Substitutions in an antibody Fv against a CsbD family protein

The target is a CsbD family protein from Sphingobacterium: MESQDFNFKGKWDVVKERIREEFPDIPEEDFNYQEGKEEDVYGRFQQRFGKSRQEIQDWFNRLDKR

The starting Fv, numbered sequentially along each chain: VH: QVQLVQSGAEVKKPGSSVKVSCKASGGTSRSPNVSWVRQAPGQGLEWMGWILSIFDETNYAQKFQGRVIITADESSNTAYMELNSLKSEDTAVYYCAKFRLTVLPDPTFHPLPSFAIWGQGTMVTVSS VL: DIVLTQTPLSLPVSLGDQASISCRSSQSLVASDGNNYLHWYLQKPGQSPKLLIYKASNRASGVPDRFSGSGSGTDFTLKISRVEAEDLGVYFCSQTLNINTRTFGAGTKLELK

Backbone model:
Amino acid sequence: MESQDFNFKGKWDVVKERIREEFPDIPEEDFNYQEGKEEDVYGRFQQRFGKSRQEIQDWFNRLDKR
Amino acid sequence: QVQLVQSGAEVKKPGSSVKVSCKASGGTSRSPNVSWVRQAPGQGLEWMGWILSIFDETNYAQKFQGRVIITADESSNTAYMELNSLKSEDTAVYYCAKFRLTVLPDPTFHPLPSFAIWGQGTMVTVSS
Amino acid sequence: DIVLTQTPLSLPVSLGDQASISCRSSQSLVASDGNNYLHWYLQKPGQSPKLLIYKASNRASGVPDRFSGSGSGTDFTLKISRVEAEDLGVYFCSQTLNINTRTFGAGTKLELK
């Protein structure tokens, strides 16, 4: 099943705050995002959570829609 | 601050089931990650299980495996605990408690003291 | 399962006394971050438990400094420097090292002599 790309420019601020609420110990720098550097965010979250890039992308899209 | 409001007291017969609700209000979270804990009269606290709705995961204490079902409805920010095949020993106050997680780089998860946010308790009395 | 053993189960005091409650774990509660995932709660009659101390030694918001937690690994202590009437109730230790097997001590009832 093809997953939807996550819209960092439009949605990251909301999604990151939902993540912070449930995981308050994640370092602030893990949430840093620059346009064009979306893969850096995915890489940090993959390592932190032990999940694939696809799993992280699907998770961000789920948090955005909830 | 977030409040957890539970459904009202219930009186049940042995062999029946009970379903207790736990609604989060006053907060910003739409993810009712909760633990269920019970306390029989004059007794200590006994963990029953949890739901991590953020990951769509549940886990139950071995003692309750097969009798307890914990669910969540994210649209209403409400968690539920259903206990089946009730016995007189199940008479207790049932609590829900909101928890959050520490995630360590060895990807282990440790519940934080989110038990600081507890529902008011629901008395369930099982009598013949 | 991680077993938490509290002592004493009942602790009669006079107001103004120092109180000391022990919690011993069947295995170390130290996680890879170096923290001890052992917490203390107070439950007053007719109320839900209230967090006092988290991660062995950190006071929760609004908890008076007469409450202190100490210990590491398997042995933990909650102390109350001067007991006040509002401190009466049942104290529980709890561990969250293992998300799948959360446990509580049996409780210590702090009561007037």

All interfaces here are model-generated, and all effects on binding are predicted from them rather than measured.

Q: Step 1 makes the heavy-chain substitution S31Y in CDR-H1. What happens?

A: Computed binding holds level. Serine only grazes target E22, whereas tyrosine reaches target L63 and R66. New salt bridges appear elsewhere, but hydrogen bonds to target E21 and E22 disappear, so gains and losses may cancel. The starting design remains the incumbent, the best so far and the basis for the next step.

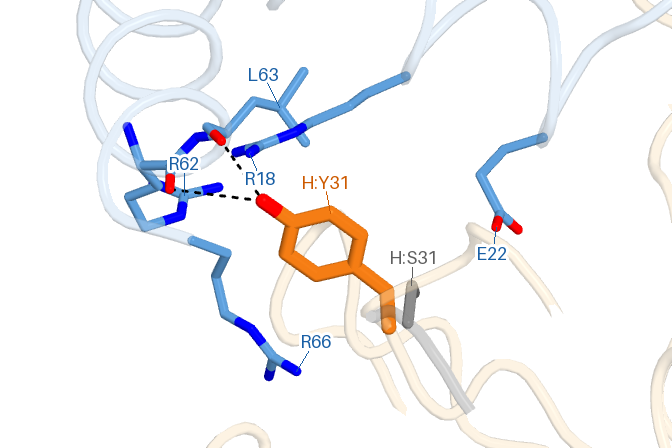
Heavy-chain S31Y, with the old side chain gray, the new one orange, and target R18, E22, R62, L63 and R66 blue. The close-ups each come from a single predicted structure, whose polar contacts are dashed; only those that persist from model to model count as bonds in the text.

Q: Step 2 combines heavy-chain I54L in CDR-H2 with V103F and L104A in CDR-H3. How does it fare?

A: Computed binding goes down. In the incumbent, I54 rests on target F23 and W59, V103 fits against target F23, R48 and F49, and L104 only brushes that arginine. The variant cannot be placed reliably, so no new contacts explain the drop.

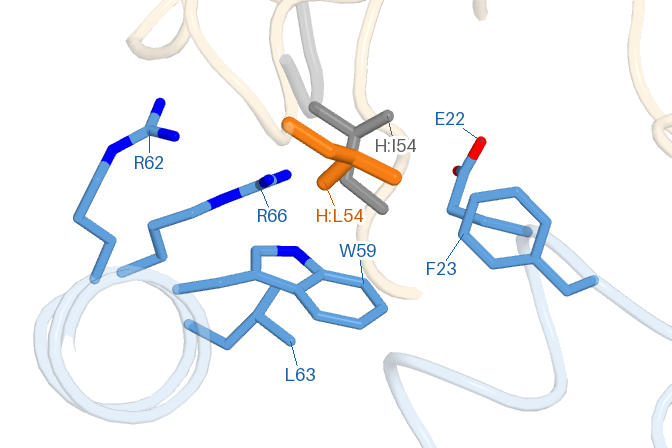
Heavy-chain I54L among target E22, F23, W59, R62, L63 and R66.

Q: What does heavy-chain V103P do alone in step 3?

A: It is predicted to be harmless, without displacing the incumbent. Proline, which has no backbone NH, loses valine's backbone hydrogen bond to target R48 and its contact with target F23. It still lies against target R48 and F49, which may suffice.

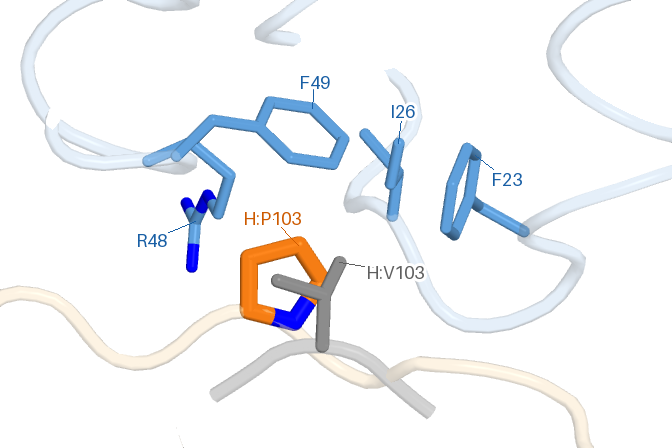
Heavy-chain V103P with target F23, I26, R48 and F49.

Q: Step 4 tries heavy-chain T102A in CDR-H3. What follows?

A: Computed binding barely moves. Threonine hydrogen-bonds to target D25, while alanine lacks the hydroxyl and hardly reaches it. The bond seems worth little, perhaps because water can replace it. The incumbent stays.

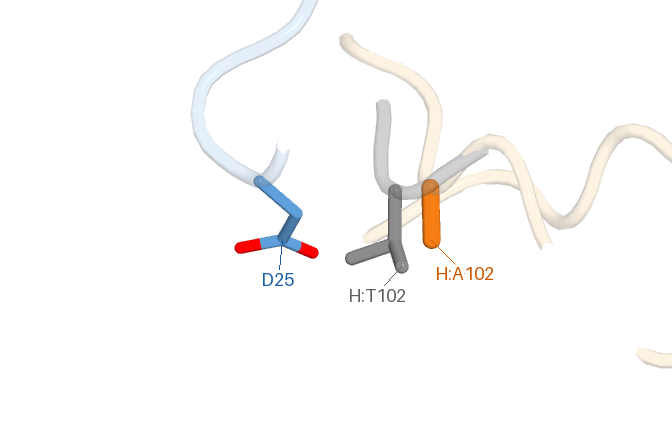
Heavy-chain T102A beside target D25.

Q: How do heavy-chain I54F, L104Q and P107I act together in step 5?

A: They are predicted to be neutral and are not kept. F54 retains target W59, trades F23 for E22 and L63, and adds a backbone hydrogen bond to target R62. In CDR-H3, Q104 stays as peripheral as leucine, and I107 replaces proline's packing against target G50 with glancing contacts.

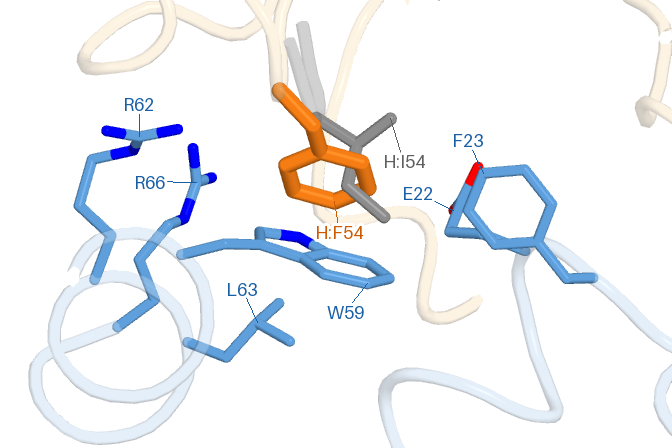
Heavy-chain I54F among target E22, F23, W59, R62, L63 and R66.

Q: Step 6 makes heavy-chain R100N in CDR-H3. What is the effect?

A: Computed binding is about unchanged. Arginine lies across target E21, E22 and P24, while the shorter asparagine finds no lasting partner. Heavy-chain F109 also leaves target F23 and F49. The contacts do not explain why these losses cost so little. The incumbent stands.

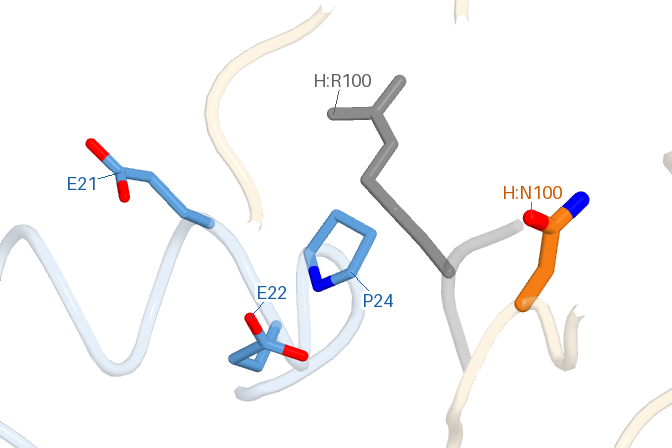
Heavy-chain R100N with target E21, E22 and P24.

Q: What if step 7 joins heavy-chain R100N to N33R and I54Y?

A: The set is predicted to be harmful. It replaces N33 in CDR-H1, which hydrogen-bonds to target E22, and enlarges the residue facing target F23 and W59. Since R100N alone is tolerated, the other substitutions or their combination are probably responsible, but the variant's position is too uncertain to show how.

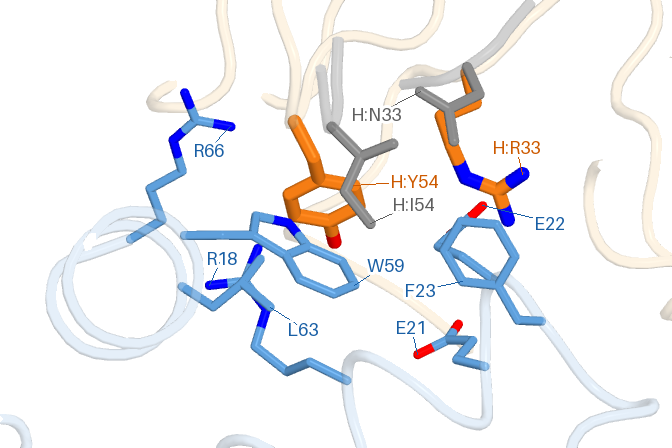
Heavy-chain I54Y and N33R, overlaid on the incumbent's pose, near target R18, E22, F23 and W59.

Q: Step 8 tries heavy-chain F55L in CDR-H2. How does it compare?

A: Computed binding goes up. Phenylalanine contacts target F49, K51 and W59, whereas leucine settles against target F23 and W59. Heavy-chain I54 swaps packing on that tryptophan for a backbone hydrogen bond, heavy-chain S31 bonds to target R18, and heavy-chain D56 forms a salt bridge with target R62. The smaller hydrophobic side chain may let these loops seat better. This variant becomes the incumbent.

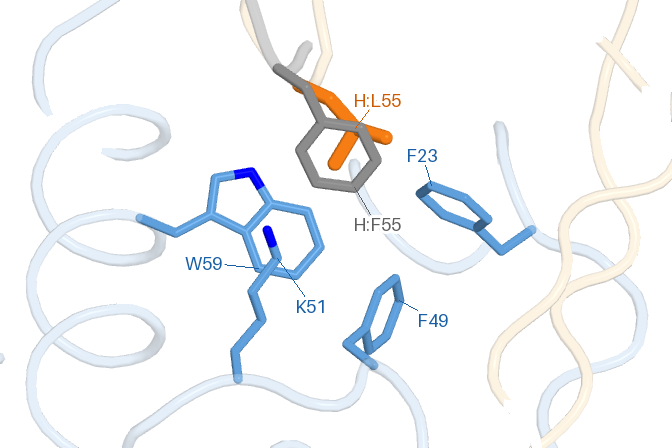
Heavy-chain F55L with target F23, F49, K51 and W59.

Q: Step 9 adds heavy-chain P32L in CDR-H1, with P107G and F109L in CDR-H3. What results?

A: Computed binding goes up sharply. Position 32 has no stable target contact before or after. G107 only skims target F49, where proline was packed, and L109 keeps target F23 while releasing F49. These thinner contacts do not explain the gain. Removing two prolines may relax the loops, but no single substitution can be credited. All three join F55L in the new incumbent.

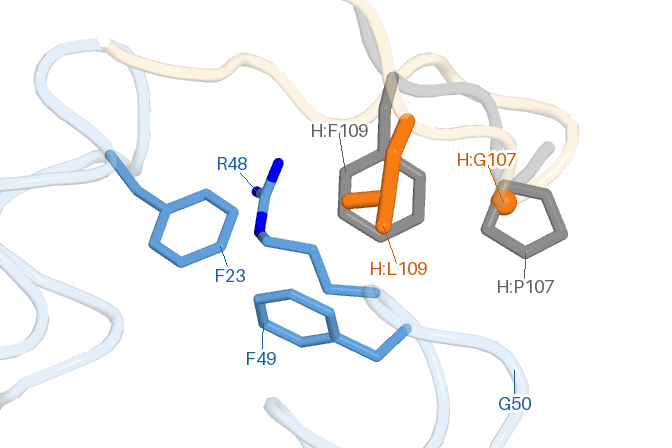
Heavy-chain F109L and P107G with target F23, R48, F49 and G50.

Q: What does heavy-chain L109K do in step 10?

A: It is predicted to be harmful. Leucine sits against target F23, while lysine holds no consistent contact. A charged side chain probably suits this aromatic surface poorly, and new contacts elsewhere with target R48 and F49 do not compensate.

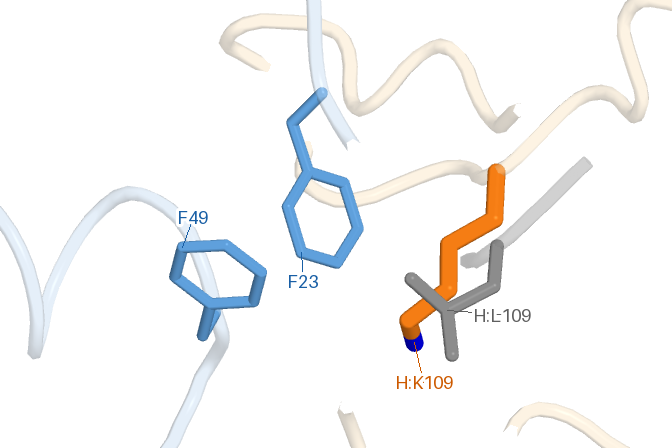
Heavy-chain L109K near target F23 and F49.

Q: Step 11 makes heavy-chain R30Q in CDR-H1. What happens?

A: Computed binding goes down steeply. Arginine lies against target R18 despite their like charges and hydrogen-bonds to the backbone of target R66. Glutamine keeps the first contact but loses the bond, and heavy-chain L109 slips off target F23. Arginine's reach appears to matter more than relieving the repulsion.

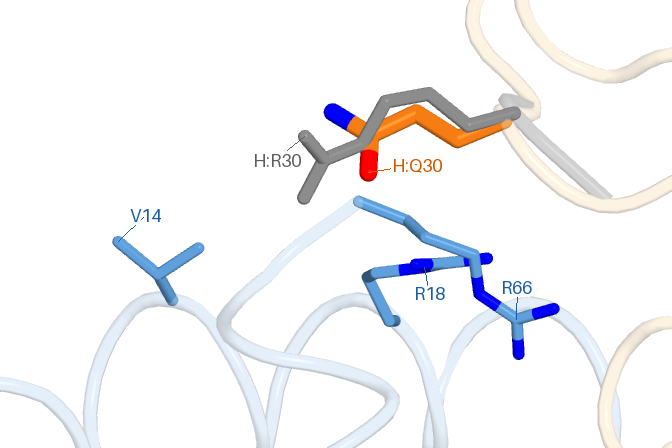
Heavy-chain R30Q with target V14, R18 and R66.

Q: Step 12 combines heavy-chain S53D in CDR-H2 with L101F and F115S in CDR-H3. How does it fare?

A: The combination is predicted to be harmful. D53 keeps the backbone hydrogen bond to target R66 and adds a salt bridge, and F101 preserves leucine's contacts with target E22 and F23. However, S115 gives up phenylalanine's packing on target P24, and heavy-chain L109 loses target F23. Lost nonpolar contact may outweigh the new charge pair, though the substitutions are not tested separately.

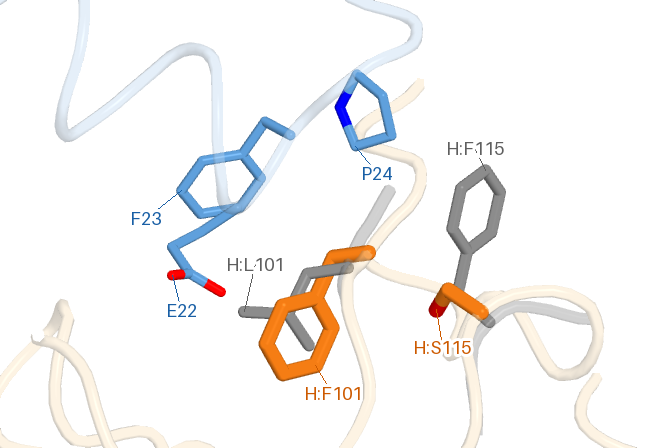
Heavy-chain L101F and F115S with target E22, F23 and P24.

Q: What follows from heavy-chain D56Q, in CDR-H2, in step 13?

A: Computed binding goes down. Aspartate forms salt bridges with target R62 and R66, whereas neutral glutamine merely leans on the former. The negative charge is probably what this pair of arginines favors.

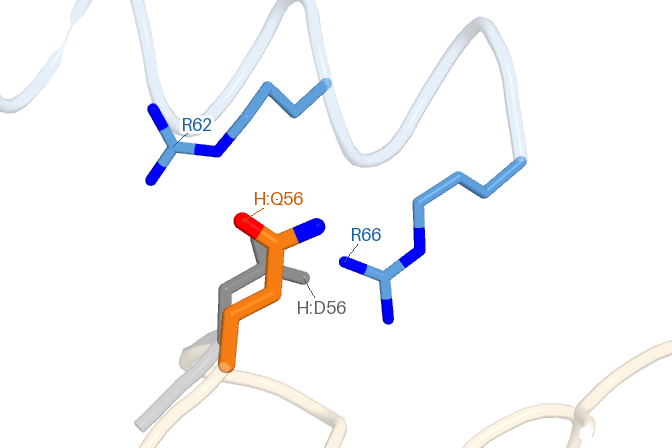
Heavy-chain D56Q beside target R62 and R66.

Q: Step 14 introduces heavy-chain S31W, D56W and L109W. What is their joint effect?

A: They are predicted to be very harmful. W31 spreads over target E22, L63 and R66 but loses serine's hydrogen bond to target R18. W56 touches target R62 without either salt bridge, and W109 shifts from target F23 to F49. Heavy-chain framework E74 also loses its salt bridge with target R18. Bulk seems a poor replacement for these pairings, though no one tryptophan can be blamed.

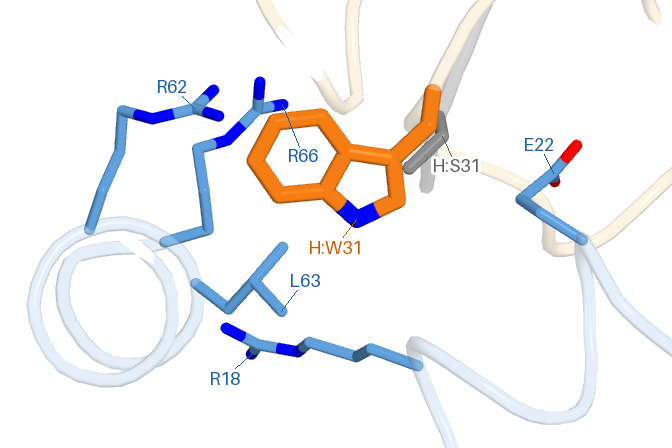
Heavy-chain S31W among target R18, E22, R62, L63 and R66.

Q: How does heavy-chain S53N compare with the incumbent in step 15?

A: With asparagine, computed binding goes down. Both residues make the backbone hydrogen bond to target R66, so the local contacts offer no explanation. Elsewhere heavy-chain K98 gains a salt bridge with target E22 while heavy-chain L109 leaves target F23, suggesting that the larger side chain shifts the fit.

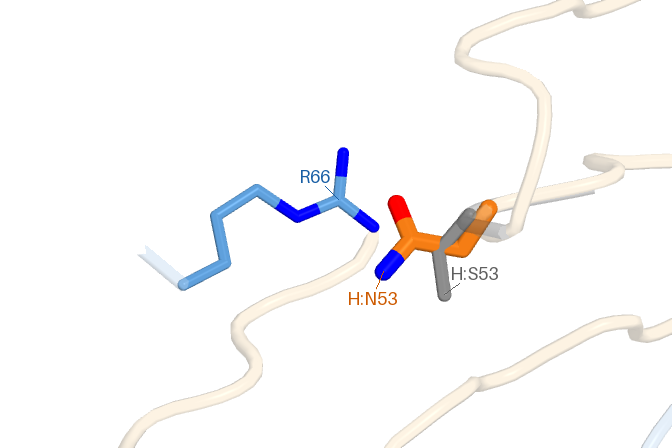
Heavy-chain S53N beside target R66.

The best design overall comes from step 9 and carries heavy-chain P32L, F55L, P107G and F109L. Its computed binding is far above that of the start, and its interface is modelled with moderate confidence.

Its sequence: VH: QVQLVQSGAEVKKPGSSVKVSCKASGGTSRSLNVSWVRQAPGQGLEWMGWILSILDETNYAQKFQGRVIITADESSNTAYMELNSLKSEDTAVYYCAKFRLTVLPDGTLHPLPSFAIWGQGTMVTVSS VL: DIVLTQTPLSLPVSLGDQASISCRSSQSLVASDGNNYLHWYLQKPGQSPKLLIYKASNRASGVPDRFSGSGSGTDFTLKISRVEAEDLGVYFCSQTLNINTRTFGAGTKLELK

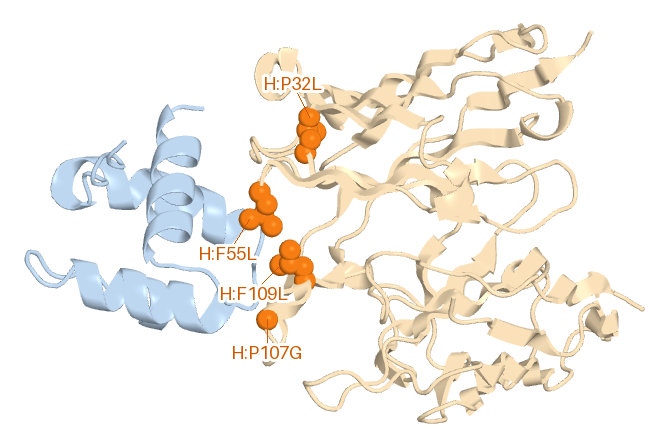
The whole final complex, with the target pale blue, the binder pale orange, and side chains that differ from the start as orange spheres.

Against this target, the predictions favor an interface carried by the heavy chain, with medium-sized aliphatic side chains around target F23, F49 and W59. Heavy-chain I54, L55, L101, V103 and L109 all meet target F23, though only L55 is isolated as an improvement. L109 loses that contact in most of the later variants predicted to be harmful. Heavy-chain L32, G107 and L109 are best kept as a set, along with F115 against target P24.

Around target R18, R62 and R66, the predictions favor specific polar partners on the heavy chain: arginine at 30, a small serine at 53 and an acidic residue at 56, supported by S31 and E74. Heavy-chain positions 31, 100, 102 and 103 each tolerate a substitution in the starting design, without gain. The predictions argue against lysine at 109, glutamine at 30 or 56, enlarging 53, and crowding the interface with several tryptophans at once.